User: The target is the PTS system N,N'-diacetylchitobiose-specific EIIB component.

Target sequence: MKKILLCCSAGMSTSMLVKKMQQAAESKGIECKIDALSVNAFEEAIQEYDVCLLGPQVRFQLEELRKTADEYGKNIAAISPQAYGMMKGDEVLQQALDLIN

Starting nanobody: EVQLVESGGGLVQAGGSLRLSCAASGFPVRKARMGWYRQAPGKQRVVVASISKNGSTNYPDSVKGRFTISRDNAKNTVYLQMNSLKPEDTAVYYCAKIIPERYEYEYHWGQGTQVTVSS

Backbone model:
């Protein structure tokens, strides 16, 4: 089972994106766990996930968080602003899956 | 220009060992995240080892304890020591320079070296 972490600020709009990602996974028959957490939880959480995607409000932290992710062999990238704003769950899901080595 | 040249592949009996080498040019390996990947016929290319800039190493469960990635910064070379080889380890093995980007990762690949493990 693939485990996907989305990190955001203490923000709220990612719950709909998670639901759309879950719907896309179900339609494709993909078993995955998709969780959204505050970026402040990243250090404690990342070991339990296969990949992390960052929401736009925390994108500026990408390089700093990537140092930690690299130590655990995990990939991390920013969510495409268009896919995030339009809640394109299938595109964000595919982005996450492409980053799992 | 980045170039990666793998060597050390071949035919080996199950239970045997091989050491793969990846000679890098165009960049210092100590400043890059490097990895070994393999691709069996009809399968996707998958990671079997990575080494971060700070030297931390990572392995999937399928090879953990059997494979060891290392680097020699003076020779600008990355190695993969493969022990206790199994027929399912048969694949083309690729060295990679791993390049993180904002939305995705990019890779520079070597040409690959064949490893064949007979039963």
């Amino acid at each position: 089972m693939k485990k996907i972490l989305l990190c955001c600020s203490a923000g709220m709009s990612t719950s709909m994106l998670v639901k759309k990602m879950q719907q896309a996974a179900e339609s494709k028959g993909i078993e995955c766990k998709i969780d959204a957490l505050s970026v402040n939880a990243f250090e404690e959480a990342i070991q339990e996930y296969d990949v992390c995607l960052l929401g736009p409000q925390v994108r500026f932290q990408l390089e700093e968080l990537r140092k930690t992710a690299d130590e655990y062999g995990k990939n991390i990238a920013a969510i495409s602003p268009q896919a995030y704003g339009m809640m394109k769950g299938d595109e964000v899901l595919q982005q996450a899956l492409d980053l799992i080595n | 220009e980045v170039q990666l040249v793998e060597s050390g592949g071949g035919l080996v009996q199950a239970g045997g060992s091989l050491r793969l080498s990846c000679a890098a040019s165009g960049f210092p390996v100590r400043k890059a995240r490097m990895g070994w990947y393999r691709q069996a016929p009809g399968k996707q290319r998958v990671v079997v080892a990575s080494i971060s800039k700070n030297g931390s190493t990572n392995y999937p469960d399928s090879v953990k304890g059997r494979f060891t990635i290392s680097r020699d910064n003076a020779k600008n070379t990355v190695y993969l020591q493969m022990n206790s080889l199994k027929p399912e380890d048969t694949a083309v093995y690729y060295c990679a320079k791993i390049i993180p980007e904002r939305y995705e990762y990019e890779y520079h690949w070597g040409q690959g070296t064949q490893v064949t493990v007979s039963s």

Model: Every structure and binding outcome here is a computed prediction, not a measurement.

User: Numbering each chain sequentially, what does E101A in the nanobody's CDR3 do?

Model: It is predicted to weaken binding greatly. The binder's E101 hydrogen-bonds through its backbone to the target's R66, while the mutant has no reliable modeled placement. Alanine could make the same backbone bond, so that contact does not explain the loss. The starting sequence remains the working design.

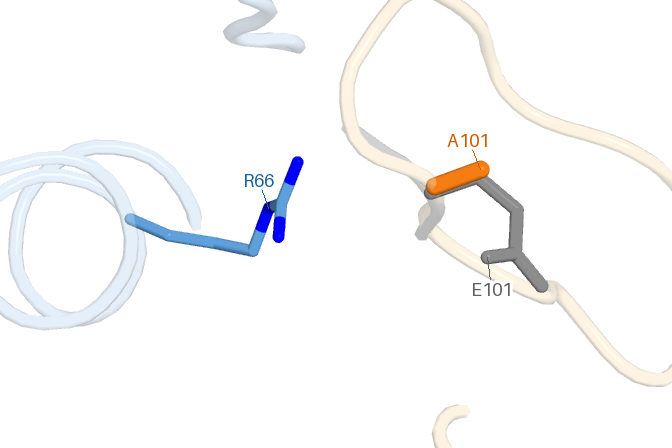
E101A beside target R66, with the old side chain in gray, the new one in orange and the target in blue. Dashes in these pictures mark polar contacts in a single prediction; the discussion ignores those that don't recur across predictions.

User: What about Y105P, further along that loop?

Model: This swap is predicted to weaken binding sharply. Y105 lies against the target's R66, N75 and L99, and hydrogen-bonds to R66 and the backbone of I76. The mutant cannot be positioned with confidence, plausibly because proline removes the aromatic ring and restricts the backbone.

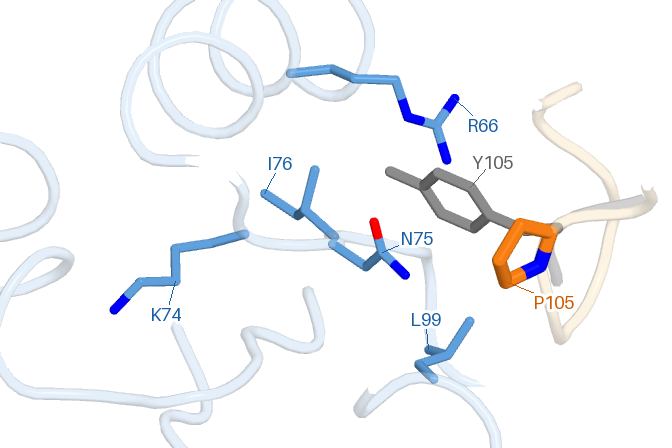
Y105P overlaid on the working design's pose, with target R66, K74, N75, I76 and L99.

User: How does R33S in CDR1 fare?

Model: Binding is predicted to weaken substantially. R33 forms a salt bridge with the target's D70 and a hydrogen bond with its N75. No dependable pose emerges with serine, which is uncharged and probably too short to reach these partners.

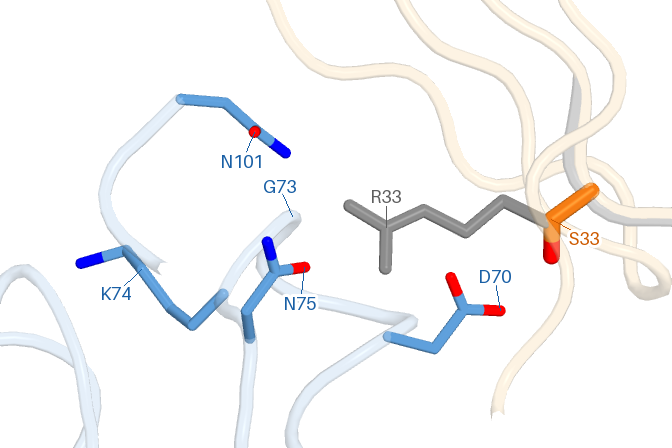
R33S superimposed on the working design's pose, with target D70, G73, K74, N75 and N101.

User: And S52N/Y103P, spanning CDR2 and CDR3?

Model: Together they are predicted to weaken binding severely. S52 rests against target D70, while Y103 covers target A78, I79 and S80 and hydrogen-bonds through its backbone to Q95. The mutant's placement is uncertain. Proline may disrupt this stretch of CDR3, but the effects of the two swaps cannot be separated.

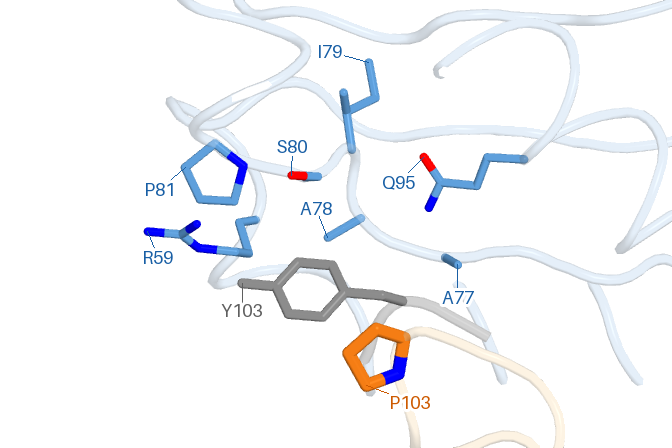
Y103P laid onto the working design's pose, with target R59, A77, A78, I79, S80, P81 and Q95.

User: What happens with E104G in CDR3?

Model: It is predicted to strengthen binding greatly. E104 only grazes the target's A77 and L99, whereas G104 makes a backbone hydrogen bond to target R66. Elsewhere, the binder's R33 now packs against target D70, and its N54 and S56 against target E71. Glycine may let the loop settle closer while removing a charge from a nonpolar patch. E104G enters the working design.

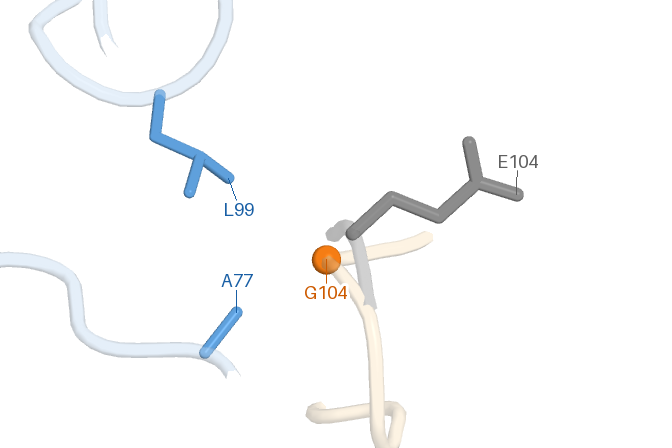
E104G beside target A77 and L99.

User: On that background, what does Y103N do?

Model: The mutant is predicted to weaken binding markedly. In the working design, Y103 hydrogen-bonds to target R59 as well as contacting A78, I79, S80 and Q95. Asparagine yields no trustworthy pose, suggesting that a small amide cannot replace the ring's broad surface.

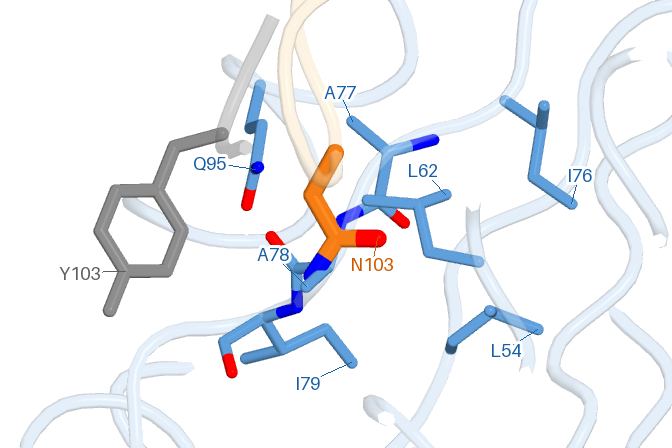
Y103N overlaid on the working design's pose, with target L54, L62, I76, A77, A78, I79 and Q95.

User: How about R33I?

Model: Isoleucine is predicted to weaken binding by a wide margin. R33 packs and pairs its charge with target D70 while hydrogen-bonding to N75. The mutant's arrangement is unresolved, but a branched hydrocarbon cannot supply those polar interactions, which likely matters here. R33 stays.

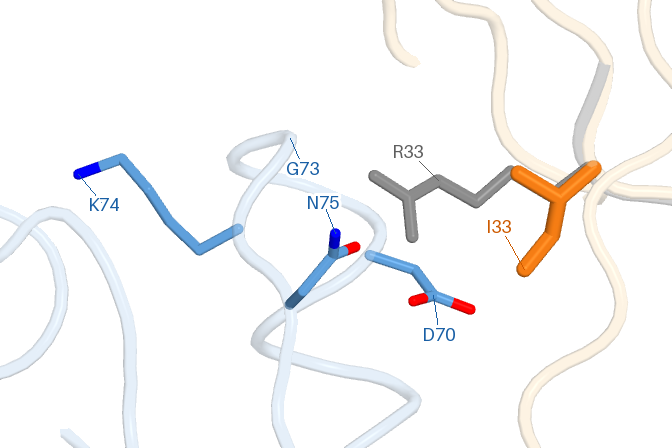
R33I superimposed on the working design's pose, with target D70, G73, K74 and N75.

User: What comes of N58H/E101W?

Model: This pair is predicted to weaken binding heavily. In CDR2, N58 hydrogen-bonds to the backbone of target E71 and sits against Y72 and G73, while the binder's E101 makes its backbone bond to target R66. The mutant finds no convincing fit. Either larger side chain could be responsible, and neither is kept.

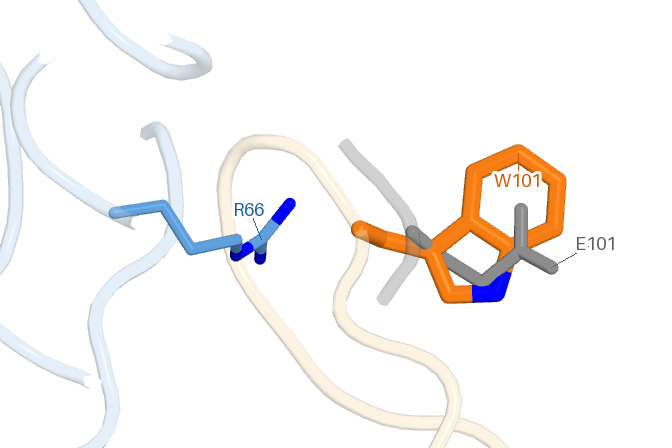
E101W laid onto the working design's pose, with target R66.

User: And S50D/S56T, both in CDR2?

Model: They are predicted to weaken binding greatly. S50 just brushes target G73, and S56 leans on target E71. With no reliable pose for the mutant, the cause is open: aspartate could be repelled by the target's acidic D70 and E71, or threonine's extra methyl could crowd the surface.

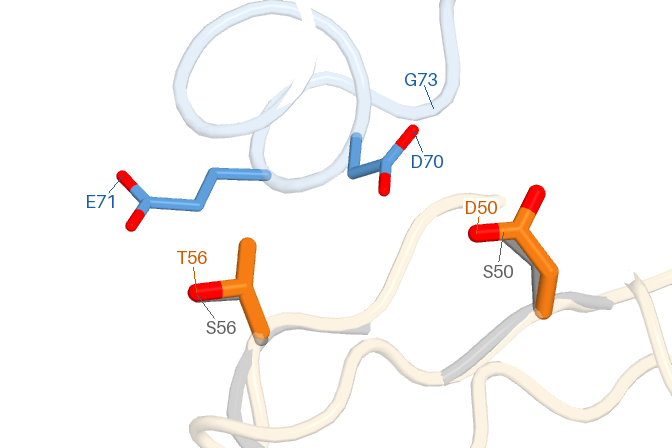
S50D/S56T overlaid on the working design's pose, with target D70, E71 and G73.

User: What does R102Q do in CDR3?

Model: This swap is predicted to strengthen binding. R102 packs against the target's R59, bringing positive charges close together. Q102 keeps that packing and the backbone-to-backbone hydrogen bond with target A78, and adds a hydrogen bond to R59. Trading repulsion for a neutral polar partner probably explains the gain. The working design now carries R102Q/E104G.

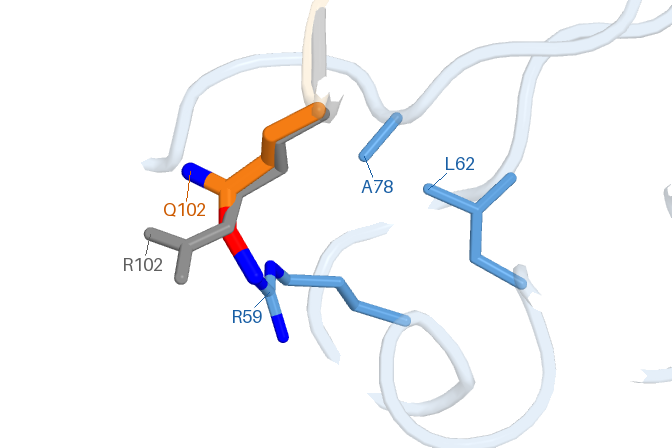
R102Q beside target R59, L62 and A78.

User: From there, what about Q102Y/Y103S?

Model: Binding is predicted to weaken sharply. Y102 lies against target R59 and A78 and retains the backbone bond to A78, but the hydrogen bond to R59 disappears. S103 keeps its backbone bond to target Q95 while losing the packing across A78, I79 and S80. That lost packing is a plausible cause, given Y103N, though this mutant isolates neither swap.

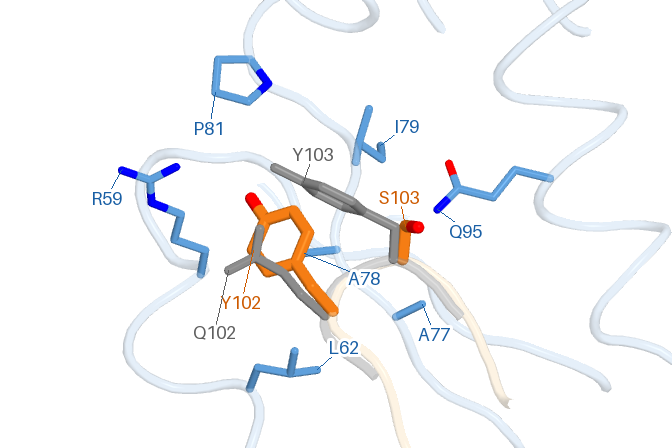
Q102Y/Y103S with target R59, L62, A77, A78, I79, P81 and Q95.

User: How does N54R/Q102V turn out?

Model: The combination is predicted to strengthen binding. In CDR2, R54 packs against target E71 in place of N54's hydrogen bond, and the binder's S52 and S56 gain hydrogen bonds to E71. V102 gives up the hydrogen bond to target R59 but still rests against it and keeps the backbone pairing with A78.

Arginine may suit the acidic neighborhood, although no salt bridge appears, and valine, like glutamine, avoids a positive charge beside R59. Neither swap can be credited alone. The working design becomes N54R/R102V/E104G relative to the start.

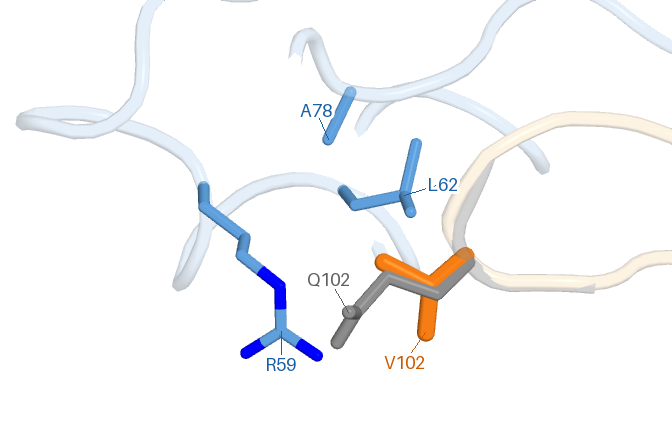
Q102V beside target R59, L62 and A78.

User: What is the effect of R33K/Y107E?

Model: It is predicted to weaken binding severely. R33 engages target D70 and N75, while Y107 in CDR3 only skims target N75 and N101. The mutant cannot be placed reliably. Lysine keeps the charge but lacks arginine's flat, multidirectional hydrogen-bonding group, which may matter, though the new glutamate could also be to blame.

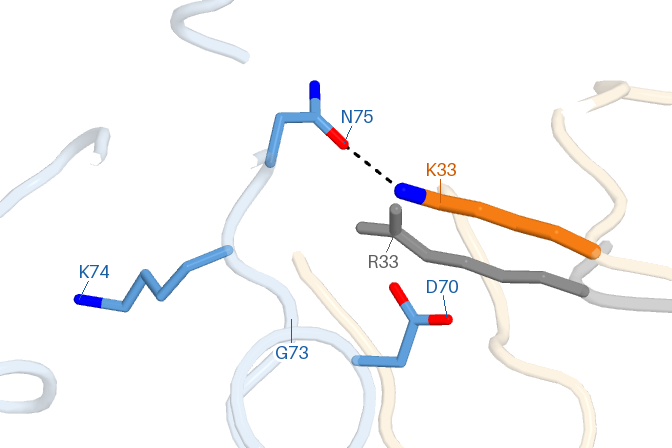
R33K with target D70, G73, K74 and N75.

User: And P100Q in CDR3?

Model: Glutamine is predicted to weaken binding substantially. Like proline, it sits against target R66, and it adds a hydrogen bond to D70, while the binder's V102 gains contact with target L62. However, the binder's Y105 loses its hydrogen bond and packing with R66. The new contacts apparently fail to repay that disturbance further along the loop.

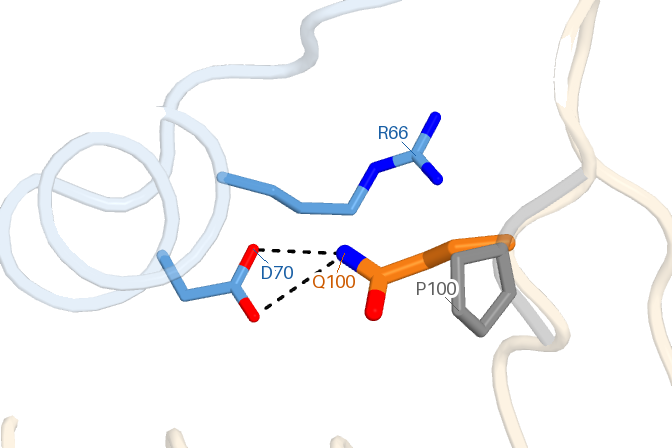
P100Q beside target R66 and D70.

User: What about P100S at the same position?

Model: Serine is predicted to weaken binding, though less than glutamine. It preserves the packing against target R66, and the binder's S52 gains packing against target E71, so the contacts do not account for the decline. Proline's rigid ring may hold CDR3 in a shape that neither replacement supports as well.

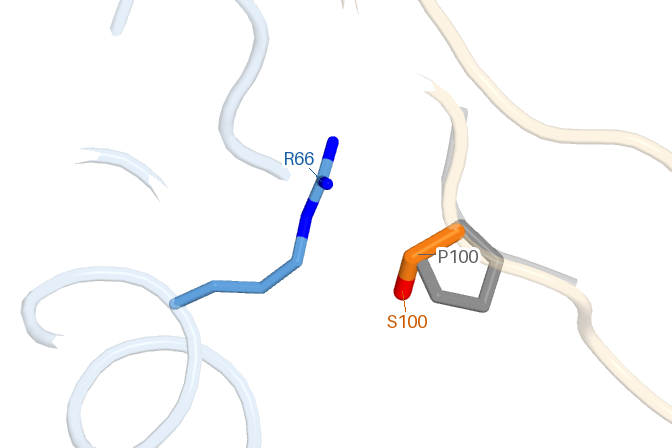
P100S beside target R66.

User: How does P100W/Y103L fare?

Model: This mutant is predicted to weaken binding greatly. It replaces the proline resting on target R66 and the tyrosine covering target A78, I79 and S80, and no credible pose results. Tryptophan could distort the loop, and leucine could be a poor substitute for a flat ring, but their contributions are entangled. The working design is unchanged.

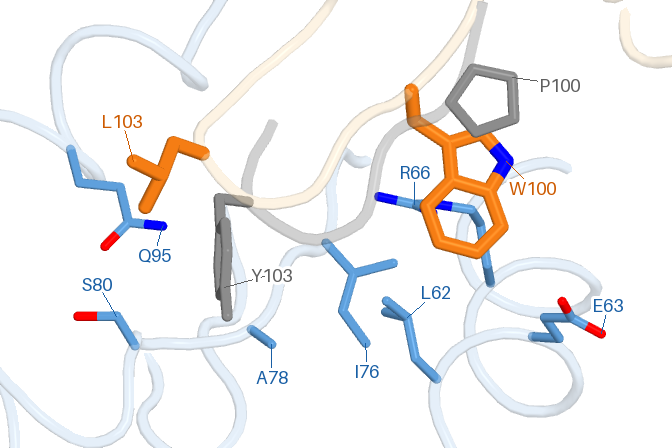
P100W/Y103L superimposed on the working design's pose, with target L62, E63, R66, I76, A78, S80 and Q95.

User: Which design comes out best overall?

Model: The nanobody carrying N54R/R102V/E104G does. Together these swaps are predicted to strengthen binding greatly over the start, and the interface is modeled with confidence.

Final sequence: EVQLVESGGGLVQAGGSLRLSCAASGFPVRKARMGWYRQAPGKQRVVVASISKRGSTNYPDSVKGRFTISRDNAKNTVYLQMNSLKPEDTAVYYCAKIIPEVYGYEYHWGQGTQVTVSS

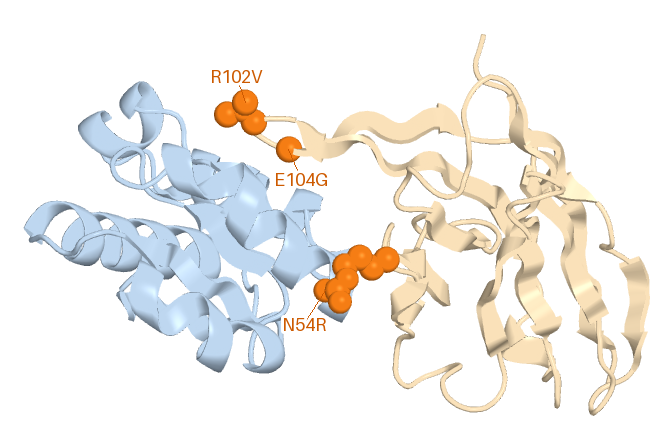
The whole final complex, with the target in pale blue, the binder in pale orange and the side chains that differ from the start as orange spheres.

User: What does this target want from a binder?

Model: The predictions favor a CDR3 that presents its backbone to the target, with binder positions 101 and 104 bonding to R66, 102 to A78 and 103 to Q95. They favor proline at 100 and glycine at 104, probably for loop shape, and retain glutamate at 101 for reasons the contacts leave unclear. Tyrosines supply broad packing, Y103 over target A78 to S80 and Y105 against target R66, N75 and L99. At 102, neutral glutamine or valine appears to suit target R59 better than arginine.

Outside CDR3, the predictions favor arginine at 33 to meet target D70 and N75. In CDR2, the small polar S52, S56 and N58 hydrogen-bond to target E71, with R54 packed alongside, and framework V47 rests on target N101.

They disfavor replacing the binder's R33 or P100, stripping the ring from 103, putting proline at 105, keeping glutamate at 104, and placing a positive charge beside the target's R59.